# Fitting a nanobody to an acidic helix and strand

Glutamates are comfortable in water, so a binder that covers them must offer something in return: hydrogen bonds, opposite charges or close packing along their carbon stems. That is the problem at this site on SH3 domain-binding glutamic acid-rich-like protein, where a helix and a strand present a cluster of them.

Target sequence: MVIRVFIASSSGFVAIKKKQQDVVRFLEANKIEFEEVDITMSEEQRQWMYKNVPPEKKPAQGNPLPPQIFNGDRYCGDYDSFFESKESNTVFSFLGLKPRLTSKVGKSYLILV

Starting nanobody: EVQLVESGGGLVQPGGSLRLSCAASGFTISDYVMSWVRQAPGKGLEWIGRIFRFGVTDYNPSLKSLVTISRDNSKNTLYLQMNSLRAEDTATYYCARAKKGIYRAGIEALAYWGQGTTVTVSS

Predicted structure:
């Protein structure tokens, strides 16, 4: 299973670009394997993202905005969910990953950027 | 055209240090994950490590204490610093660029390779 981050590389909105970068920076800092899926380069992938965000997580109007985070085909969440998982120190659970361990004692460590 | 040119190889005594360079052209190195890979004579490829787009580094655990990857974005150049070299570090060293959007460790994610530079560690 591979973490997939749906992004829009040509978004005109600075806030969306910053959110996408924040997700990617975090995954890099924690050496988490992932793929970027650029919805501006593939209509098929854009429609897949729209279809696969759960109905209860879709905006009241319009389509879900990137970034959207999946583990394989399993939905993890949007930027706000990701941000809250960082603040509550539950991001590995949010991503469906085992905690990162630096020793046998069962501690997990995060690199926040 | 994408090009990667390694340099800085040569003969070094055991315990010595060496810095390899990889000059990139045809793309901006800070837009991609960049890796170093080596191949000892008669052996398979061994992934050394990578530097991510935002500067985080990640290393093969067996080599982590011996190597440091860095880059100079203004020169579009990737570096491999090697310390405490041993005879078993004799190899051809390659720099490589990852496939776009792929953030996996190892050689499977690598799309473009340089020609390599040879390091010989011998007394």
């Amino acid at each position: 299973m591979v973490i997939r981050v749906f992004i829009a590389s040509s978004s005109g909105f600075v806030a969306i670009k910053k959110k996408q970068q924040d997700v990617v920076r975090f995954l890099e800092a924690n050496k988490i394997e992932f793929e970027e899926v650029d919805i501006t380069m593939s209509e098929e992938q854009r429609q897949w993202m729209y279809k696969n965000v759960p109905p209860e997580k879709k905006p009241a109007q319009g389509n879900p905005l990137p970034p959207q985070i999946f583990n394989g085909d399993r939905y993890c969440g949007d930027y706000d969910s990701f941000f809250e998982s960082k603040e509550s120190n539950t991001v590995f659970s949010f991503l469906g990953l085992k905690p990162r361990l630096t020793s046998k004692v069962g501690k997990s460590y995060l690199i926040l950027v | 055209e994408v090009q990667l040119v390694e340099s800085g190889g040569g003969l070094v005594q055991p315990g010595g240090s060496l810095r390899l360079s990889c000059a990139a052209s045809g793309f901006t190195i800070s837009d991609y994950v960049m890796s170093w890979v080596r191949q000892a004579p008669g052996k398979g490829l061994e992934w050394i490590g990578r530097i991510f787009r935002f500067g985080v580094t990640d290393y093969n655990p067996s080599l982590k204490s011996l190597v440091t990857i860095s880059r100079d974005n203004s020169k579009n150049t990737l570096y491999l610093q090697m310390n405490s070299l041993r005879a078993e570090d004799t190899a051809t060293y390659y720099c490589a660029r990852a496939k776009k959007g792929i953030y996996r460790a190892g050689i499977e994610a690598l799309a473009y390779w340089g020609q390599g530079t040879t390091v010989t560690v011998s007394s």

At the outset, the binder's CDR2 loop rests against the target's helix at V24, R25 and E28, and against nearby K31. Its CDR3 loop follows target E33 to E36, pairing backbone with backbone.

Every structure and effect described here is computed, not measured. Each round makes one or more edits to the baseline, the best binder design so far.

## CDR3 and the target's strand

How does A to P at position 105 change binding? It boosts predicted binding and is carried forward. This CDR3 position loses its backbone hydrogen bond to target E33 and keeps no regular contact, while binder Y103 gains a hydrogen bond to target E36. Proline restricts the backbone, which may hold the loop in a useful shape.

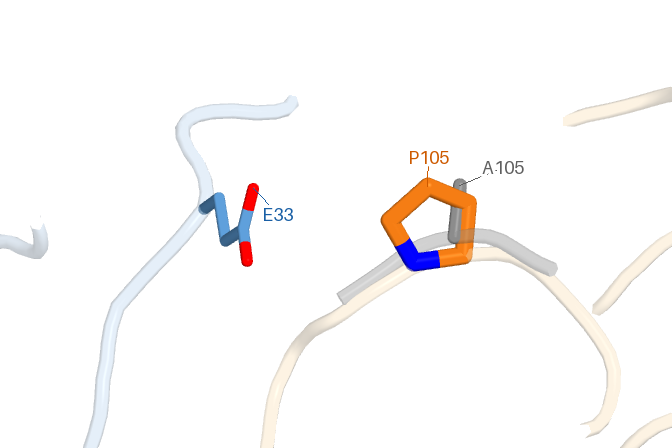
A to P at position 105 near target E33, with the old side chain gray, the new one orange and the target blue. Only one of the repeated predictions is pictured each time, with dashes for its possible hydrogen bonds; the text follows the consensus of the predictions, so the two can differ.

Where does Y to R at position 103 land relative to the baseline? Below it in the prediction, so Y103 stays. Arginine keeps the contacts with target F34 and forms salt bridges to E28 and E36. However, the ring's packing against E36 disappears, and binder F54 stops leaning on target E28. Opposite charge apparently does not make up for fit.

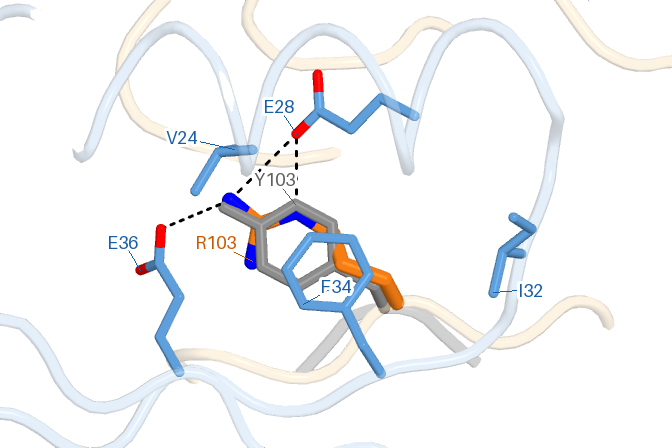
Y to R at position 103, with target E28, F34 and E36.

What do F to L at position 52, R to L at position 53 and Y to H at position 103 do to affinity? They raise predicted affinity, and all three enter the baseline. The binder shifts, with L52 still against target E28 and L53 keeping the backbone bond to it but giving up the salt bridge to target E36. Binder H103 retains tyrosine's contacts and adds a hydrogen bond to target E28. Its two ring nitrogens may suit the paired glutamates, though this round cannot assign credit.

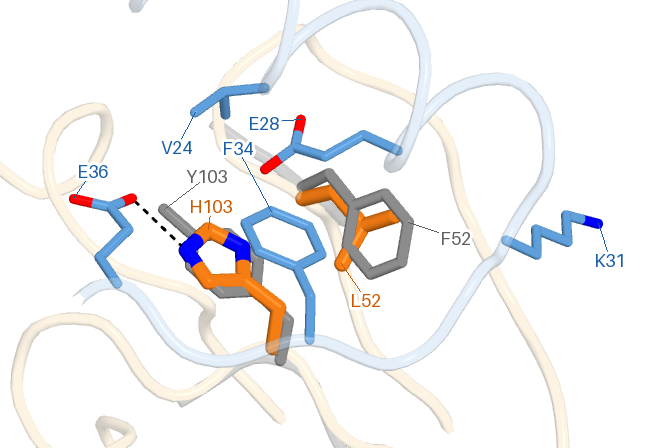
Y to H at position 103 and F to L at position 52, with target E28, K31, F34 and E36.

How does R to Y at position 104 affect binding? It boosts modelled binding and is kept. Tyrosine still lies against target E33 but loses the salt bridge to E35. Farther away, the binder's framework engages the target's C-terminal tail: binder L45 and W47 form backbone hydrogen bonds with target I111 and Y109, and binder E46 rests on target L110. This wider interface plausibly outweighs the lost charge pair.

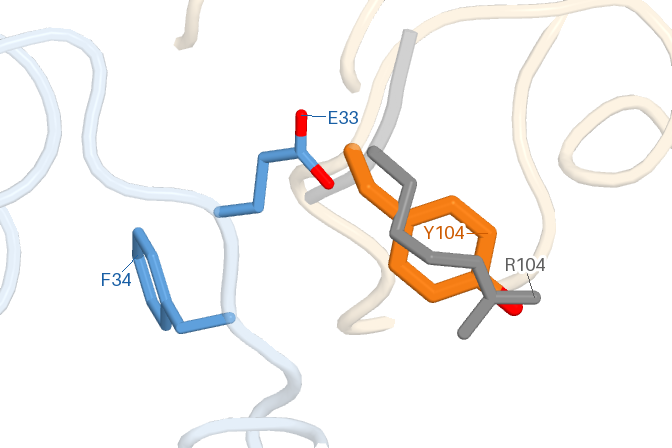
R to Y at position 104 near target E33 and F34, with the old binder laid onto the new pose.

## Both loops, from helix to strand

Where does F to N at position 54 land against the baseline? Far below it in the prediction, and the edit is dropped. Binder F54 covers V24 and R25 on the target's helix, whereas the variant cannot be placed reliably. A small polar amide is probably a poor substitute for that broad nonpolar ring.

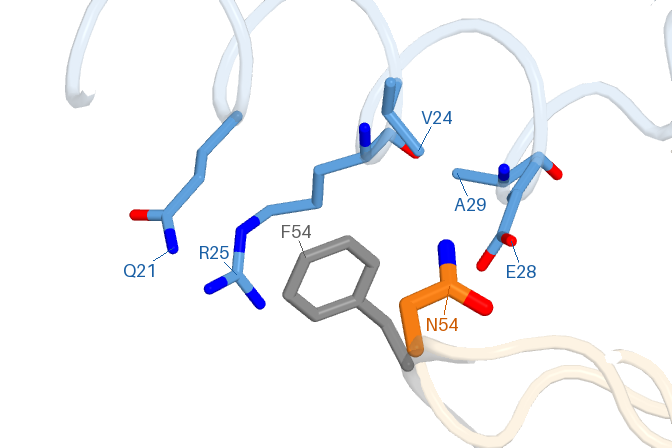
F to N at position 54, overlaid on the earlier pose beside target V24, R25 and E28.

What happens to affinity with D to W at position 58, H to Y at position 103 and I to M at position 107? Predicted affinity falls sharply, and none is kept. The original residues touch target K31, the E28 and E36 pair, and I111, respectively. With all of these regions disturbed and no dependable complex, no single edit can be blamed.

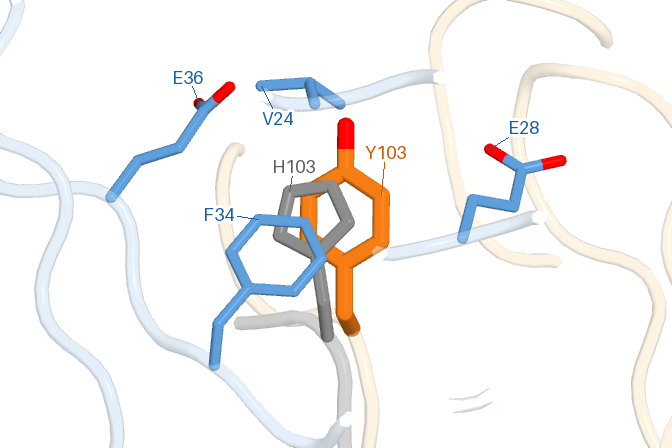
H to Y at position 103, with target E28, F34 and E36.

How do L to K at position 52, V to K at position 56 and H to L at position 103 change binding? They severely erode predicted binding, so the baseline stands. No clear binding mode emerges. Binder V56 lies against target K31, where another lysine could be repelled, and leucine cannot make the side-chain hydrogen bonds of binder H103.

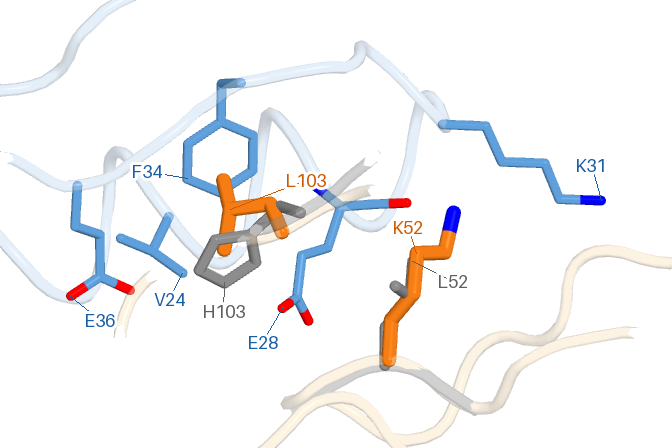
H to L at position 103 and L to K at position 52, overlaid on the earlier pose near target E28, K31 and E36.

Where does G to T at position 106 land? Below the baseline, by prediction, so glycine stays. Binder G106 only grazes target S108, and threonine finds no lasting partner. The binder shifts and its Y104 reaches target V2, but the framework's contacts with target Y109 to I111 break. Glycine's small size or flexibility may allow that pairing.

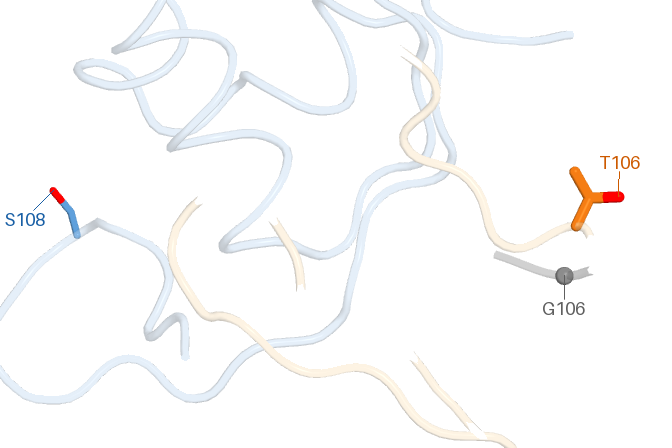
G to T at position 106, with target S108.

What does H to I at position 103 do to affinity? It greatly lowers predicted affinity and is rejected. Histidine hydrogen-bonds to target E28 and E36 while nestling against F34; the isoleucine variant has no trustworthy placement. Nonpolar bulk alone seems insufficient between these carboxylates.

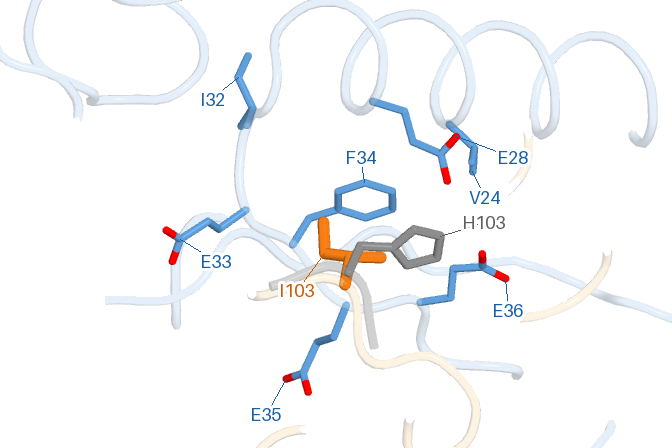
H to I at position 103, overlaid on the earlier pose with target E28, F34 and E36.

How does D to E at position 58 change binding? It erodes predicted binding heavily, so D58 stays. Both side chains rest against target K31, but with glutamate the binder's L45, E46 and W47 lose their hold on the target's tail. The charge is unchanged, and the local contacts do not explain why one extra carbon matters so much.

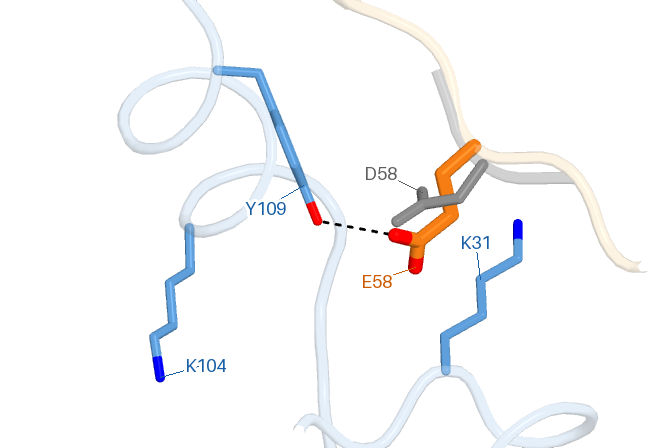
D to E at position 58, with target K31, K104 and Y109.

Where does the design land with F to E at position 54, T to Q at position 57 and Y to M at position 104? It is predicted far below the baseline and is discarded. The original residues meet the target's helix, K31 and E33, respectively, and the variant finds no convincing arrangement. Swapping a ring for a negative charge near target E28 is one possible cause.

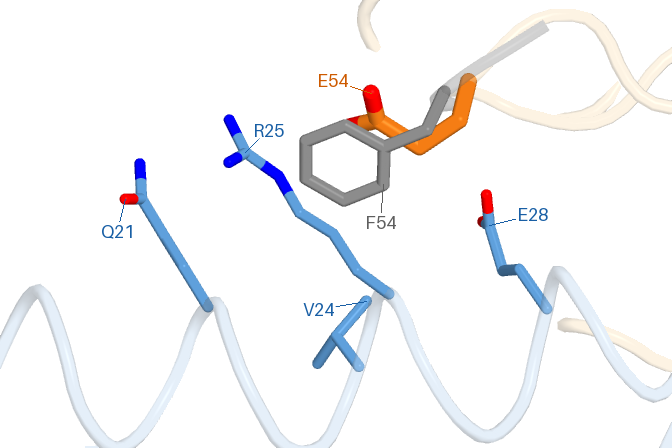
F to E at position 54, with target V24, R25 and E28.

## Around the target's E28 and E36

What does H to Y at position 103 do to affinity on its own? It lowers predicted affinity steeply, so H103 remains. Histidine's link between target E28 and E36 gives way to an uncertain complex. Yet tyrosine sits here in the starting design, which suggests that its fit depends on the surrounding edits and the shifted pose.

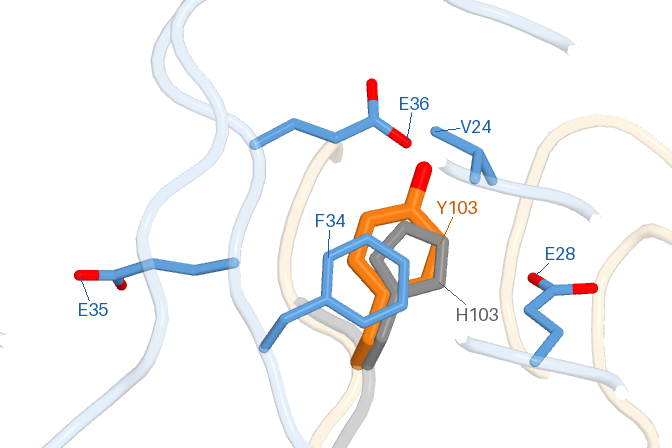
H to Y at position 103, overlaid on the earlier pose with target E28, F34 and E36.

How does L to Y at position 53 alter binding? It erodes computed binding and is not kept. Tyrosine adds packing against target V24, E28 and E36 and a hydrogen bond to E36, while binder Y104 reaches target V2. However, binder H103 loses its bond to target E28, which may be worth more than those gains.

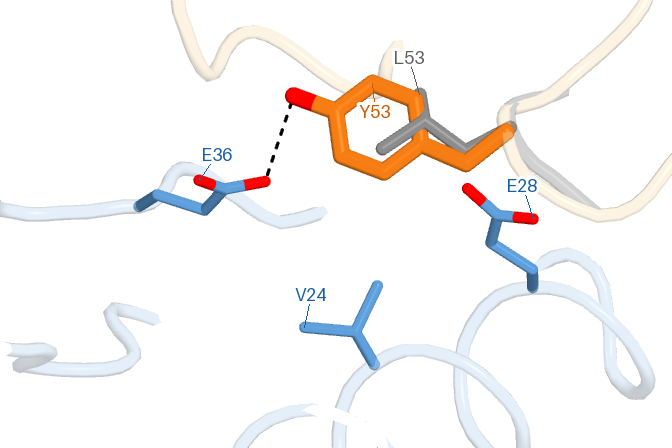
L to Y at position 53, with target V24, E28 and E36.

Where does H to W at position 103 land relative to the baseline? Far below it in the prediction, so histidine stays. The variant yields no reliable complex. Tryptophan is much larger and has only one ring nitrogen, so it probably cannot link target E28 and E36 as histidine does.

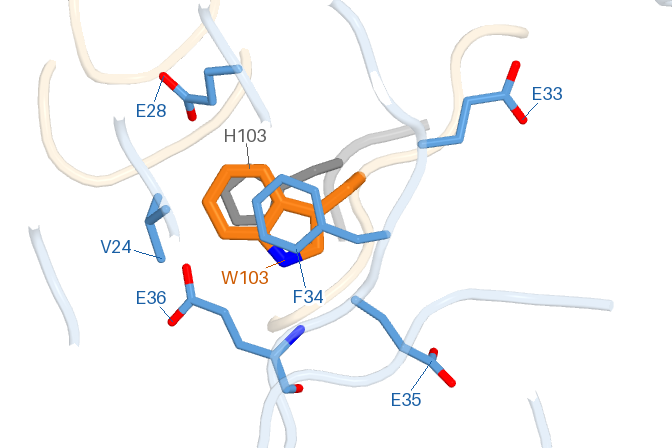
H to W at position 103, overlaid on the earlier pose with target E28, F34 and E36.

What do L to M at position 52, V to W at position 56 and H to Y at position 103 do to affinity? They lower expected affinity drastically, and all are dropped. The original contacts with target E28, K31, F34 and E36 have no credible replacement. Tyrosine at 103 alone causes a large drop, so this round says little about the CDR2 edits.

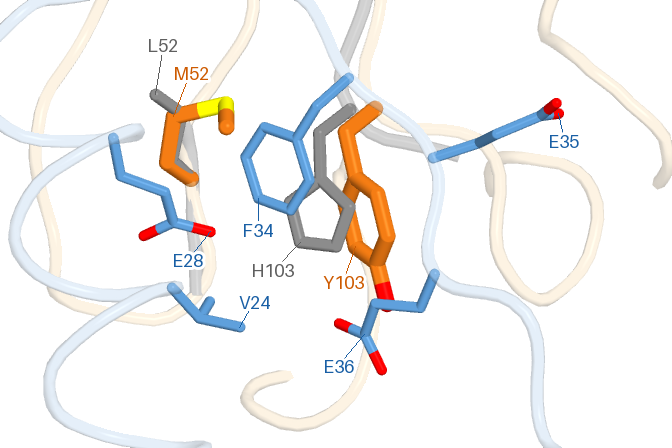
H to Y at position 103 and L to M at position 52, overlaid on the earlier pose near target E28, F34 and E36.

How does I to F at position 102 change binding? It leaves predicted binding about as is, and the baseline keeps I102. Isoleucine only brushes target F34 and E35, whereas phenylalanine settles against E35, and binder Y104 gains contact with target V2 and E35. The framework's pairing with the tail is lost, so gains and losses may cancel.

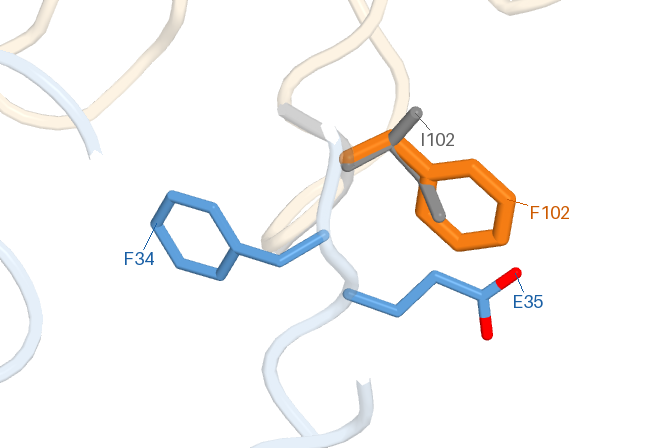
I to F at position 102, with target F34 and E35.

## The helix face and its neighbours

Where does F to Q at position 54 land? It is predicted far below the baseline, which stays unchanged. Glutamine keeps the backbone bond to target E28 and still meets R25, but contact with V24 goes, as does the framework's pairing with the tail. Like asparagine's result, this suggests that the helix needs a nonpolar partner.

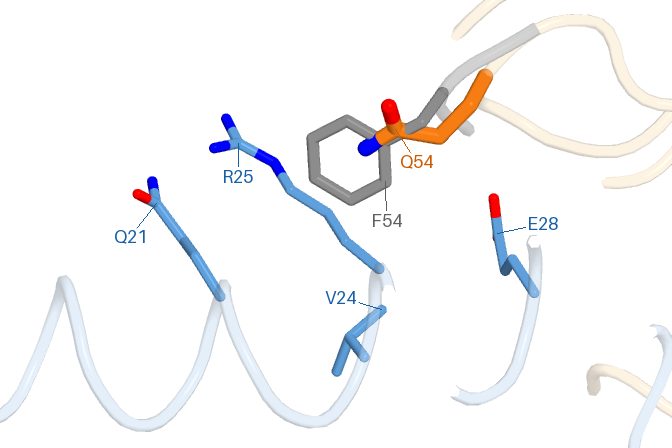
F to Q at position 54, with target V24, R25 and E28.

What becomes of affinity with F to K at position 54, H to K at position 103 and P to N at position 105? Predicted affinity plunges, and none is retained. The binder gives up its ring on target V24, its histidine between the glutamates and a proline that now touches target E33 and Y109. No dependable placement results, despite the added positive charge.

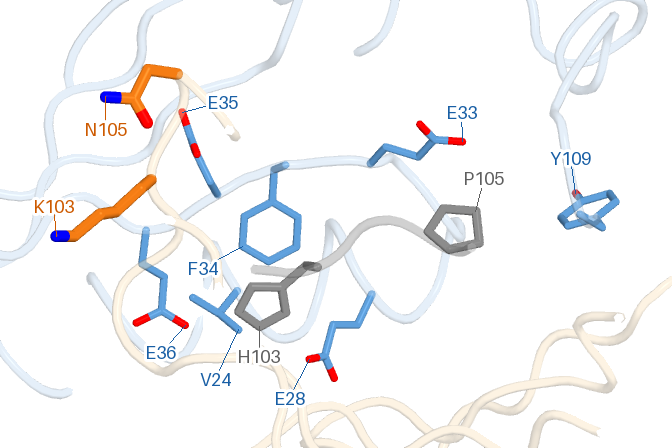
H to K at position 103 and P to N at position 105, overlaid on the earlier pose near target E28, E33, E36 and Y109.

How does L to H at position 52 change binding? It strongly erodes predicted binding, so L52 stays. Leucine lies against target E28, while the variant's position is unresolved. Phenylalanine also packs here in earlier designs, so the difficulty may be histidine's polarity more than its ring.

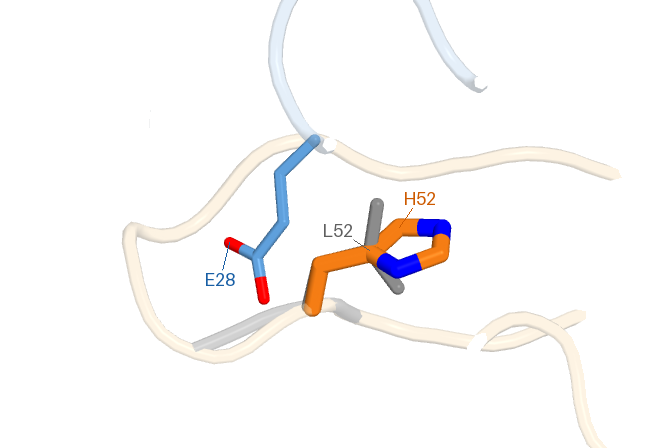
L to H at position 52, overlaid on the earlier pose beside target E28.

## The whole interface

The best design comes from round four and carries L52, L53, H103, Y104 and P105. It is predicted to bind far better than the start, with moderate confidence in its modelled interface.

Final sequence: EVQLVESGGGLVQPGGSLRLSCAASGFTISDYVMSWVRQAPGKGLEWIGRILLFGVTDYNPSLKSLVTISRDNSKNTLYLQMNSLRAEDTATYYCARAKKGIHYPGIEALAYWGQGTTVTVSS

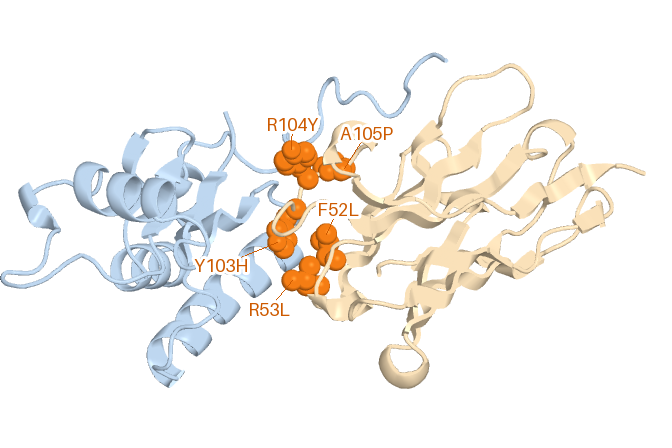
The final complex, with the target pale blue, the binder pale orange and side chains that differ from the start as orange spheres.

In CDR3, the predictions favor a compact, hydrogen-bonding histidine at position 103, between target E28 and E36, followed by tyrosine and proline against target E33 and glycine at binder position 106. Backbone bonds from binder G101 and H103 secure this loop along the target.

In CDR2, they favor nonpolar side chains: leucines at 52 and 53 beside target E28, and phenylalanine at 54 over target V24 and R25. Binder position 58 does better with aspartate than with the longer glutamate. The framework's L45 to W47 extend the interface along the target's tail.

The predictions argue against polar replacements at 52 or 54, tyrosine at 53, replacing H103 in this setting, and edits that loosen the tail pairing without compensation. Acidic as this site is, they favor close fit and well-placed hydrogen bonds over added positive charge.